A binder for this site has to cover a greasy stretch of helices while accommodating the charged side chains in and around it. Burying nonpolar surface is generally favorable, but burying a charge without a partner is costly. The target is YuxK, a DCC family thiol-disulfide oxidoreductase from Rhodobacterales.

Target sequence: MPQPTGRKTCYRATMRADTDETRVLYNETCPVCRFEIGQYRKAATACNLPLRFDDLSHAAHWGITPETAAKRLHVLHQGQILSGIPAFQILWAQLPRWAWLARLTALPLIHPITCALYDHVMAPILYRAHKRREAAKRLPQ

The starting design is a 64-residue minibinder: GKKEKKKLLFELAFLFMFIQFSAIFINIIEDGGSEEELKKARKVFSQFFKDMEEEMEEILEKED

Predicted starting complex, target first:
């Protein structure tokens, strides 16, 4: 059977065993997060992947607070909520141009390092910026 | 020490973010993205690295 000749996302869409939708909860008020997730959304749309992207206003439907949702990326996949690098890995694995990153970060030595980088450096920096933006909104009425 | 461990963690975080944003830039170019989209990506990337550098500097000063 000939492979499709495009380098599009369609190959990765069929490797999943189950047809359930994957949902991504991200902080849309964070410029970095919004831009990065925007790129993933474009890729998902280009190959008609079953990915939904929810902003913080939907956090209650996930059973978590907007503050918890602002601390880390969350993914709902196959009835499980994952956060941090594991959540990114689920998202990346479904995106053909990003699947290599899911595989790389899953390697035994690399996985704990990237989890530590995200959990102890990247996510805290983004959350502190989020808190600064929220504090700025409370200034003068 | 703890200071050296935190500095190493930040250096590795710089590297990981560089890899991730490089992949984003490559994908934008391969999709025929506009110069405006690339400019936006550079601004977002630059600001995030600046935030990381400032955070690392604050931690190092605090431990003096």
């Amino acid at each position: 059977m000939p492979q499709p000749t495009g380098r599009k996302t369609c190959y990765r869409a069929t490797m999943r065993a189950d047809t359930d939708e994957t949902r991504v909860l991200y902080n849309e008020t964070c410029p970095v997060c919004r831009f990065e997730i925007g790129q993933y959304r474009k890729a998902a749309t280009a190959c008609n992947l079953p990915l939904r992207f929810d902003d913080l206003s939907h956090a209650a439907h996930w059973g978590i607070t907007p503050e918890t949702a602002a601390k880390r990326l969350h993914v709902l996949h196959q009835g499980q909520i994952l956060s941090g690098i594991p959540a990114f890995q689920i998202l990346w694995a479904q995106l053909p141009r990003w699947a290599w990153l899911a595989r790389l970060t899953a390697l035994p030595l690399i996985h704990p390092i990237t989890c530590a980088l995200y959990d102890h450096v990247m996510a805290p920096i983004l959350y502190r910026a989020h808190k600064r933006r929220e504090a700025a909104k409370r200034l003068p009425q | 020490g703890k200071k050296e461990k935190k500095k190493l963690l930040f250096e590795l975080a710089f590297l990981f973010m560089f890899i991730q944003f490089s992949a984003i830039f490559i994908n934008i170019i391969e999709d025929g993205g506009s110069e405006e989209e690339l400019k936006k990506a550079r601004k977002v990337f630059s600001q995030f690295f600046k935030d990381m550098e400032e955070e690392m500097e604050e931690i190092l000063e605090k431990e003096d």

All structures and binding outcomes here come from computation, and none has been measured.

The binder meets the target with two helices. The first lays nonpolar side chains against the target's Leu117, Val121 and Met122, then runs on toward a loop carrying Arg97 and Trp98. The second covers the target's Val32, Phe35 and Ile125. Each variant is made from the running best, initially the starting design.

The first mutation is Glu37 to Tyr, on the binder's second helix, where the glutamate hydrogen-bonds to the target's Gln39 and forms a salt bridge with its Lys42. This variant scores below the running best. The tyrosine lies against the target's Phe35 but keeps neither polar link, and the binder's Ile24 loses touch with that same ring. Aromatic packing seems a poor trade for the charge pair.

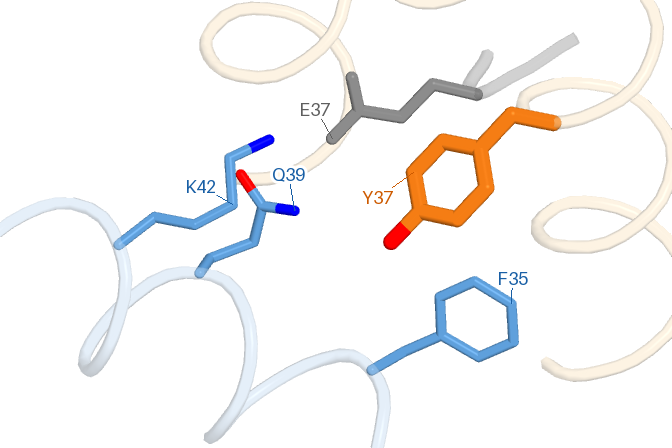
Glu37 to Tyr beside the target's Phe35, Gln39 and Lys42, with the old side chain gray, the new one orange and target residues blue. Throughout, dashed lines are the polar contacts of just the one model drawn; only those that persist from model to model count as bonds in the text.

Asp31, at the end of the binder's first helix, forms a salt bridge with the target's Arg97. Changing Asp31 to Pro is predicted to impair binding. Proline only grazes the arginine, so the lost bridge is a likely cause, though proline may also distort the helix end.

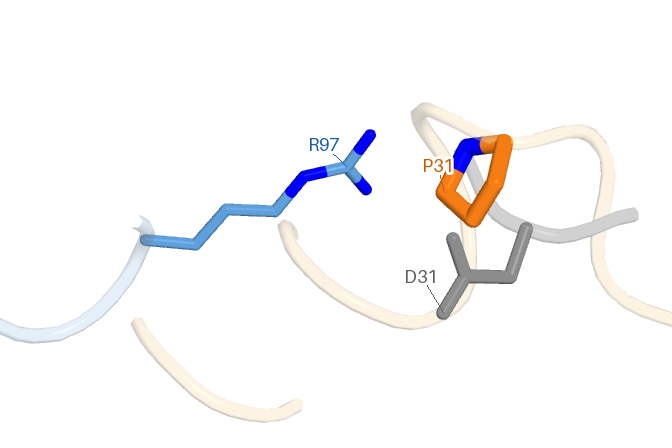
Asp31 to Pro, shown with the target's Arg97.

Next come Ala23 to Ile and Glu37 to Asp together. The alanine rests on the target's Trp98, and the glutamate holds its Gln39 and Lys42. The pair ranks worse. Isoleucine reaches the target's Trp100 as well as Trp98, while aspartate makes no lasting contact. One carbon shorter than glutamate, it may have the charge but lack the reach, although the two effects cannot be separated.

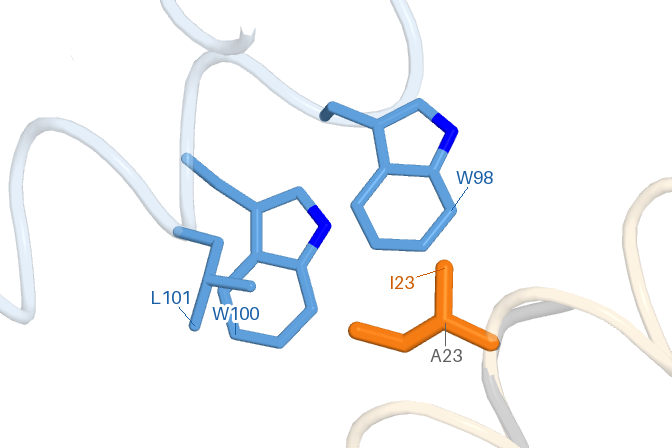
Ala23 to Ile near the target's Trp98, Trp100 and Leu101.

The binder's Ala13 nestles against the target's Leu117 and Val121. With Ala13 to Asp, the design scores below the running best. Aspartate keeps Val121 and loses Leu117. It probably pays for shedding water in a nonpolar patch that offers no opposite charge.

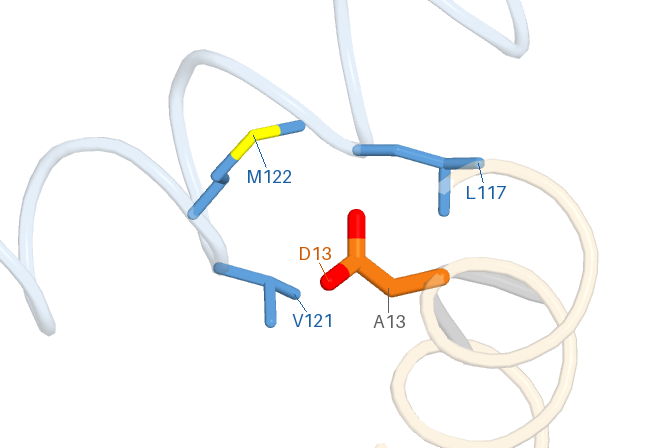
Ala13 to Asp among the target's Leu117, Val121 and Met122.

Another variant combines Phe16 to Met with Val44 to Met. The phenylalanine sits among the target's Ile85, Thr105, Thr114, Leu117 and Met122, and the valine touches its Val32 and Phe35. The combination is predicted to impair binding. Met16 gives up Ile85 and Thr105 while reaching the target's Tyr118, and Met44 adds the target's Pro31. A flexible chain may fill the pocket less well than a rigid ring, but either mutation could be responsible.

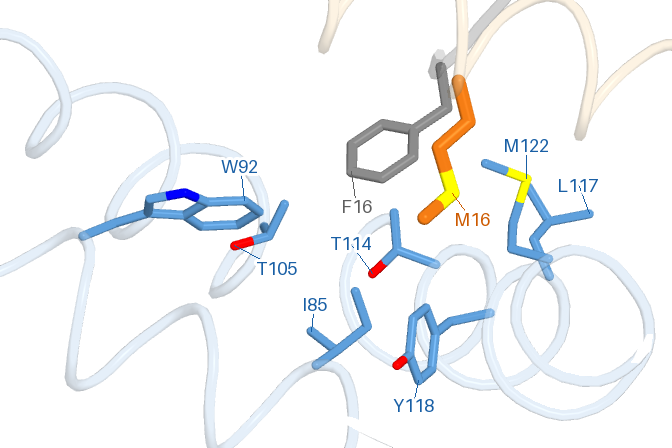
Phe16 to Met, with target residues including Ile85, Thr105, Thr114, Leu117, Tyr118 and Met122.

Phe21 to Asp arrives with Ile28 to Val. On the target, the phenylalanine just brushes Val32 and the isoleucine leans on Gln39. This variant ranks far worse. Asp21 puts a negative charge close to the target's Glu36, and the shorter Val28 only skims Phe35 and Gln39. Repulsion is a plausible cause, perhaps compounded by looser packing.

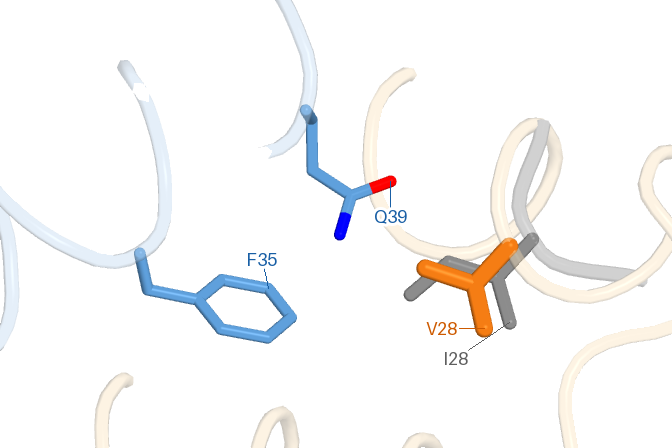
Ile28 to Val beside the target's Phe35 and Gln39.

Leu12 to Met alters a binder residue that rests on the target's Leu117. The design ranks about the same, so leucine stays. Methionine keeps that contact and extends to the target's Ile113, suggesting that the two similarly sized nonpolar side chains serve about equally well.

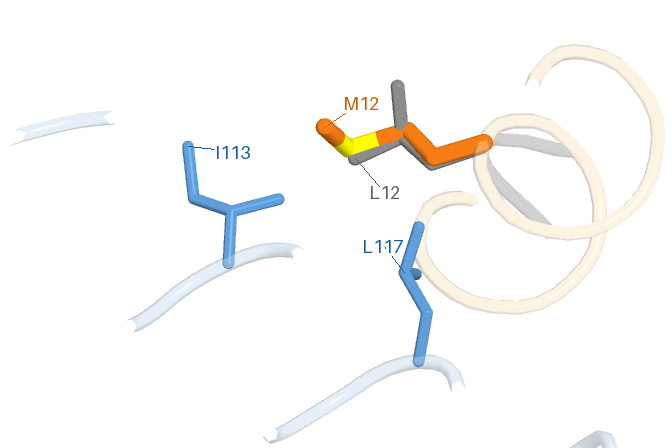
Leu12 to Met with the target's Ile113 and Leu117.

Glu37 to Gln and Val44 to Asn put amides in place of the glutamate paired with the target's Gln39 and Lys42 and the valine touching its Val32 and Phe35. Together they score below the running best. Neutral Gln37 hardly meets Lys42, and Asn44 retains only Phe35. Either loss could matter, though the result fits the earlier signs that position 37 needs both charge and length.

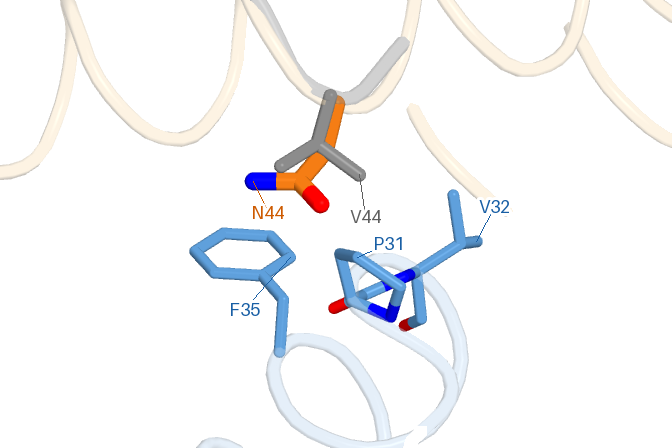
Val44 to Asn near the target's Pro31, Val32 and Phe35.

On the binder's second helix, Phe48 contacts the target's Val32, Met122 and Leu126. Phe48 to Arg is predicted to improve binding, and this variant becomes the running best. Arginine lets go of Met122 but still lies against Val32 and Leu126, and it forms a salt bridge with the target's Glu36. The likely advantage is that its hydrocarbon stem preserves packing while its tip pairs with an acid beside the greasy patch. Elsewhere, the binder's Leu9, Ile19 and Phe21 gain contacts with the target's Ala116, Trp100 and Glu36, respectively.

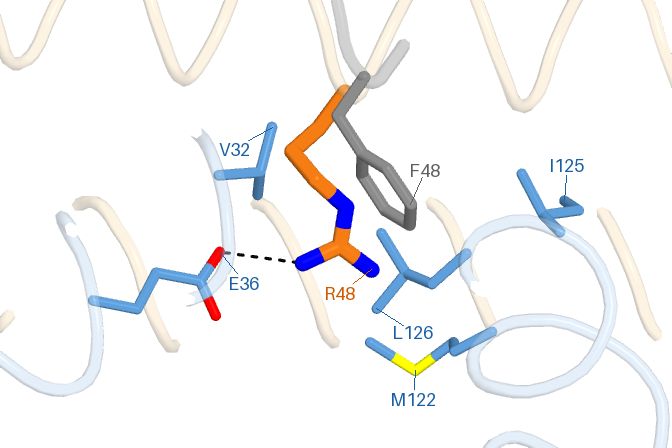
Phe48 to Arg among the target's Val32, Glu36, Met122, Ile125 and Leu126.

With Arg48 in place, the next mutations are Phe10 to Trp and Phe16 to His. Phe10 touches the target's Val121, and Phe16 now contacts its Thr105, Thr114 and Met122. The result ranks far worse. Tryptophan adds the target's Ile125, but histidine holds on to Met122 alone. The smaller, more polar ring probably suits the pocket poorly, though the bulky tryptophan may contribute.

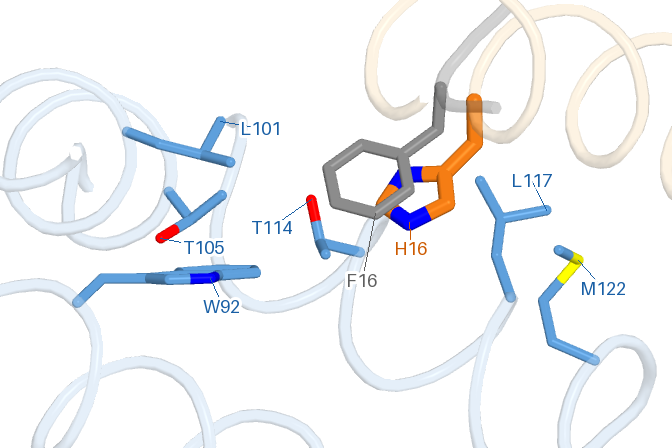
Phe16 to His, with target residues including Thr105, Thr114 and Met122.

Phe21 to Leu is paired with Glu55 to Val. The ring lies against the target's Glu36, while the glutamate rests on its Ile125 and bridges to its Arg128. This design scores far below the running best. Leu21 finds no stable contact, and Val55 touches both Ile125 and Arg128 but cannot form a salt bridge. Both losses may count, and a new bridge from the binder's Glu54 to the target's Arg132 does not appear to compensate.

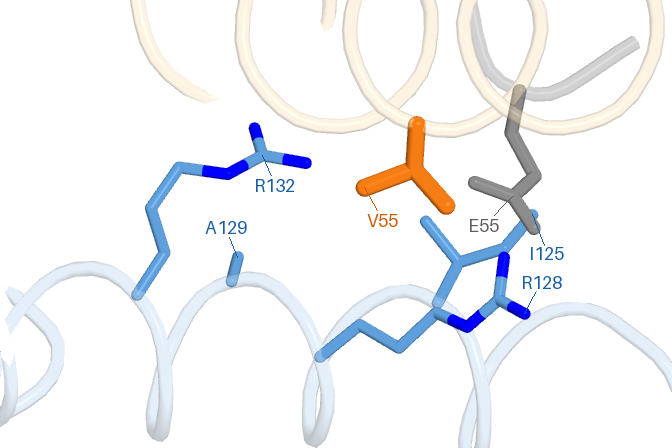
Glu55 to Val near the target's Ile125, Arg128, Ala129 and Arg132.

Asp31 to Asn swaps the binder's salt-bridge partner for the target's Arg97 for a neutral residue of similar shape. The variant ranks worse. Asparagine leaves the arginine and only grazes the target's Thr5 and Thr9, while the binder's Asn27 loses a backbone hydrogen bond with Arg97. Alongside the proline result, this suggests that the charge itself matters.

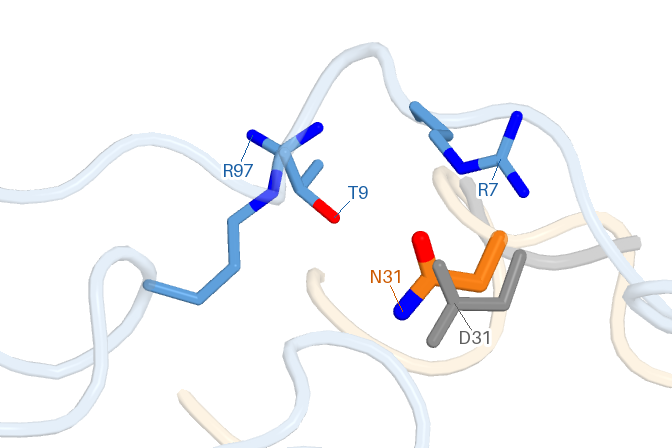
Asp31 to Asn with the target's Arg7, Thr9 and Arg97.

Leu12 to Tyr and Asn27 to Asp change a leucine on the target's Leu117 and an asparagine hydrogen-bonded to its Arg97. The pair is predicted to impair binding. Yet tyrosine adds the target's Ile113 and Thr114, hydrogen-bonding to the latter, and aspartate forms a salt bridge with Arg97 and a hydrogen bond with Trp98. Although Asn27's hydrogen bonds are gone, the contacts do not clearly explain the outcome.

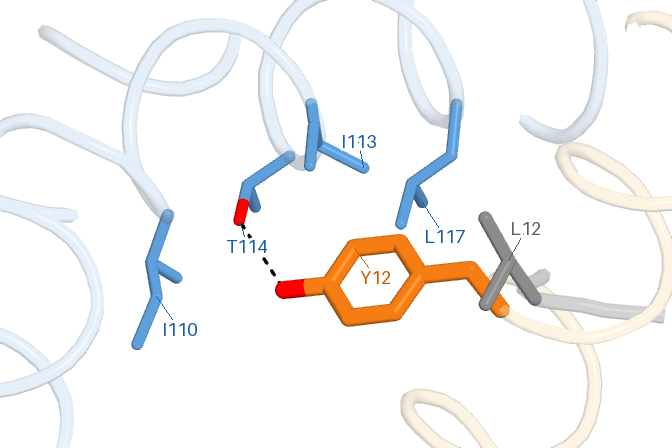
Leu12 to Tyr beside the target's Ile110, Ile113, Thr114 and Leu117.

Phe16 to Ser and Glu55 to Asp shorten both the residue among the target's Thr105, Thr114 and Met122 and the one on its Ile125 and Arg128. The variant scores far below the running best. Serine barely reaches the target's Leu117, whereas aspartate keeps its partners and adds a salt bridge to Arg132. The vacated pocket is the likelier cause, though neither mutation is tested alone.

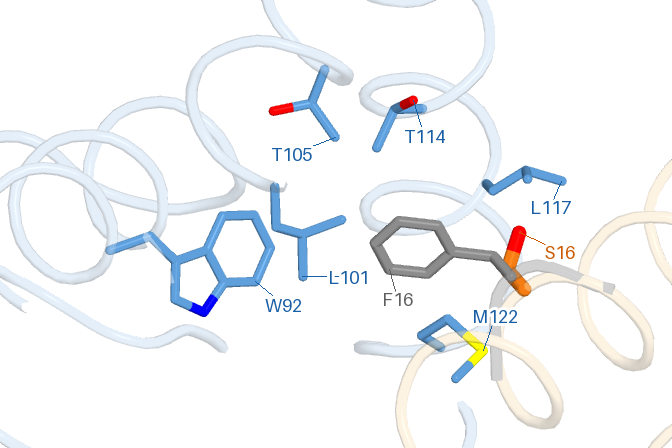
Phe16 to Ser, with target residues including Thr105, Thr114, Leu117 and Met122.

Phe21 to Tyr comes with Val44 to Thr, adding a hydroxyl to the ring against the target's Glu36 and making the residue on its Val32 and Phe35 more polar. This variant ranks better and takes over as the running best. Tyrosine hydrogen-bonds to Glu36 and also packs against Phe35, while threonine, branched like valine, keeps both contacts. The new hydrogen bond is an appealing explanation, but the gain belongs to the pair.

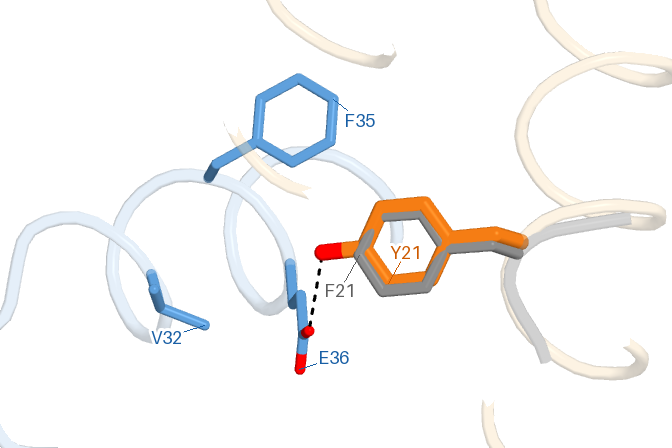
Phe21 to Tyr with the target's Val32, Phe35 and Glu36.

Asp51 to Glu and Ile59 to Glu lie toward the far end of the binder's second helix, where the aspartate just brushes the target's Ile125 and the isoleucine has no lasting contact. The design scores level with the running best and is not kept. Glu51 skims the target's Val32, Ile125, Leu126 and Ala129, and Glu59 skims its Arg128. Such glancing contacts probably add little.

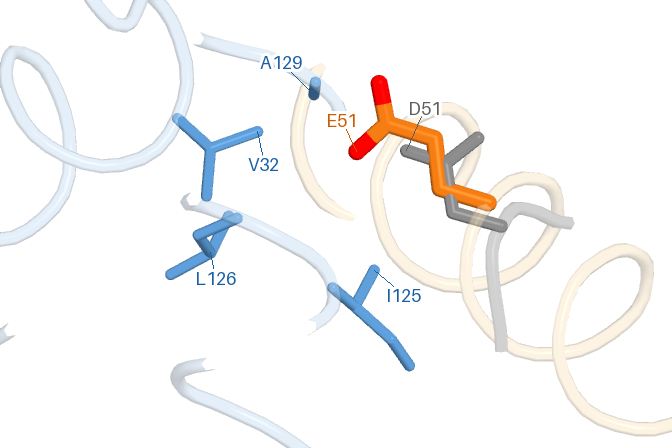
Asp51 to Glu near the target's Val32, Ile125, Leu126 and Ala129.

The best design overall carries Phe21 to Tyr, Val44 to Thr and Phe48 to Arg. It ranks better than the start, and its interface is predicted with confidence.

Final sequence: GKKEKKKLLFELAFLFMFIQYSAIFINIIEDGGSEEELKKARKTFSQRFKDMEEEMEEILEKED

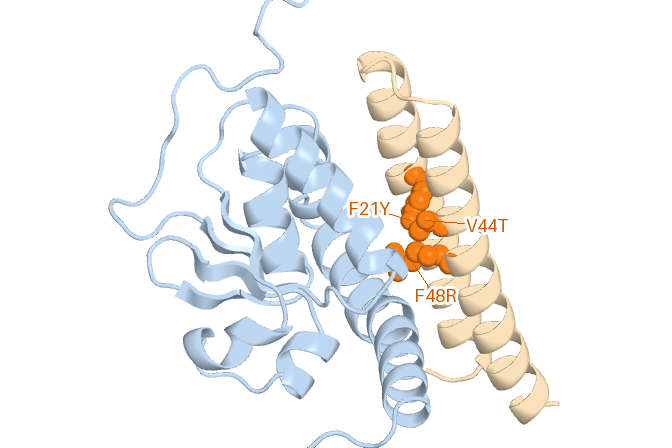
The final complex, with the target pale blue, the binder pale orange and side chains that differ from the start as orange spheres.

The predictions favor a nonpolar core with well-placed polar partners around it. On the binder, Leu9, Phe10 and a small, uncharged Ala13 cover the target's Val121, while Phe16 fills the pocket lined by Trp92, Leu101, Thr114, Leu117 and Met122. Every variant replacing that phenylalanine ranks worse, though each includes a second mutation. The binder's Ile24 and a compact, branched residue at position 44 cover the target's Phe35.

The target's Glu36 appears to want a positive charge and hydrogen-bond donors, supplied by the binder's Arg48, Tyr21 and Gln20. The target's basic residues are met by binder acids: Glu37 for Lys42, Asp31 for Arg97 and, on less direct evidence, Glu55 for Arg128. The predictions argue against shortening Glu37, neutralizing those acids, shrinking Phe16, or placing a negative charge in the nonpolar patch or beside the target's Glu36. Extra contacts alone are no assurance of better predicted binding.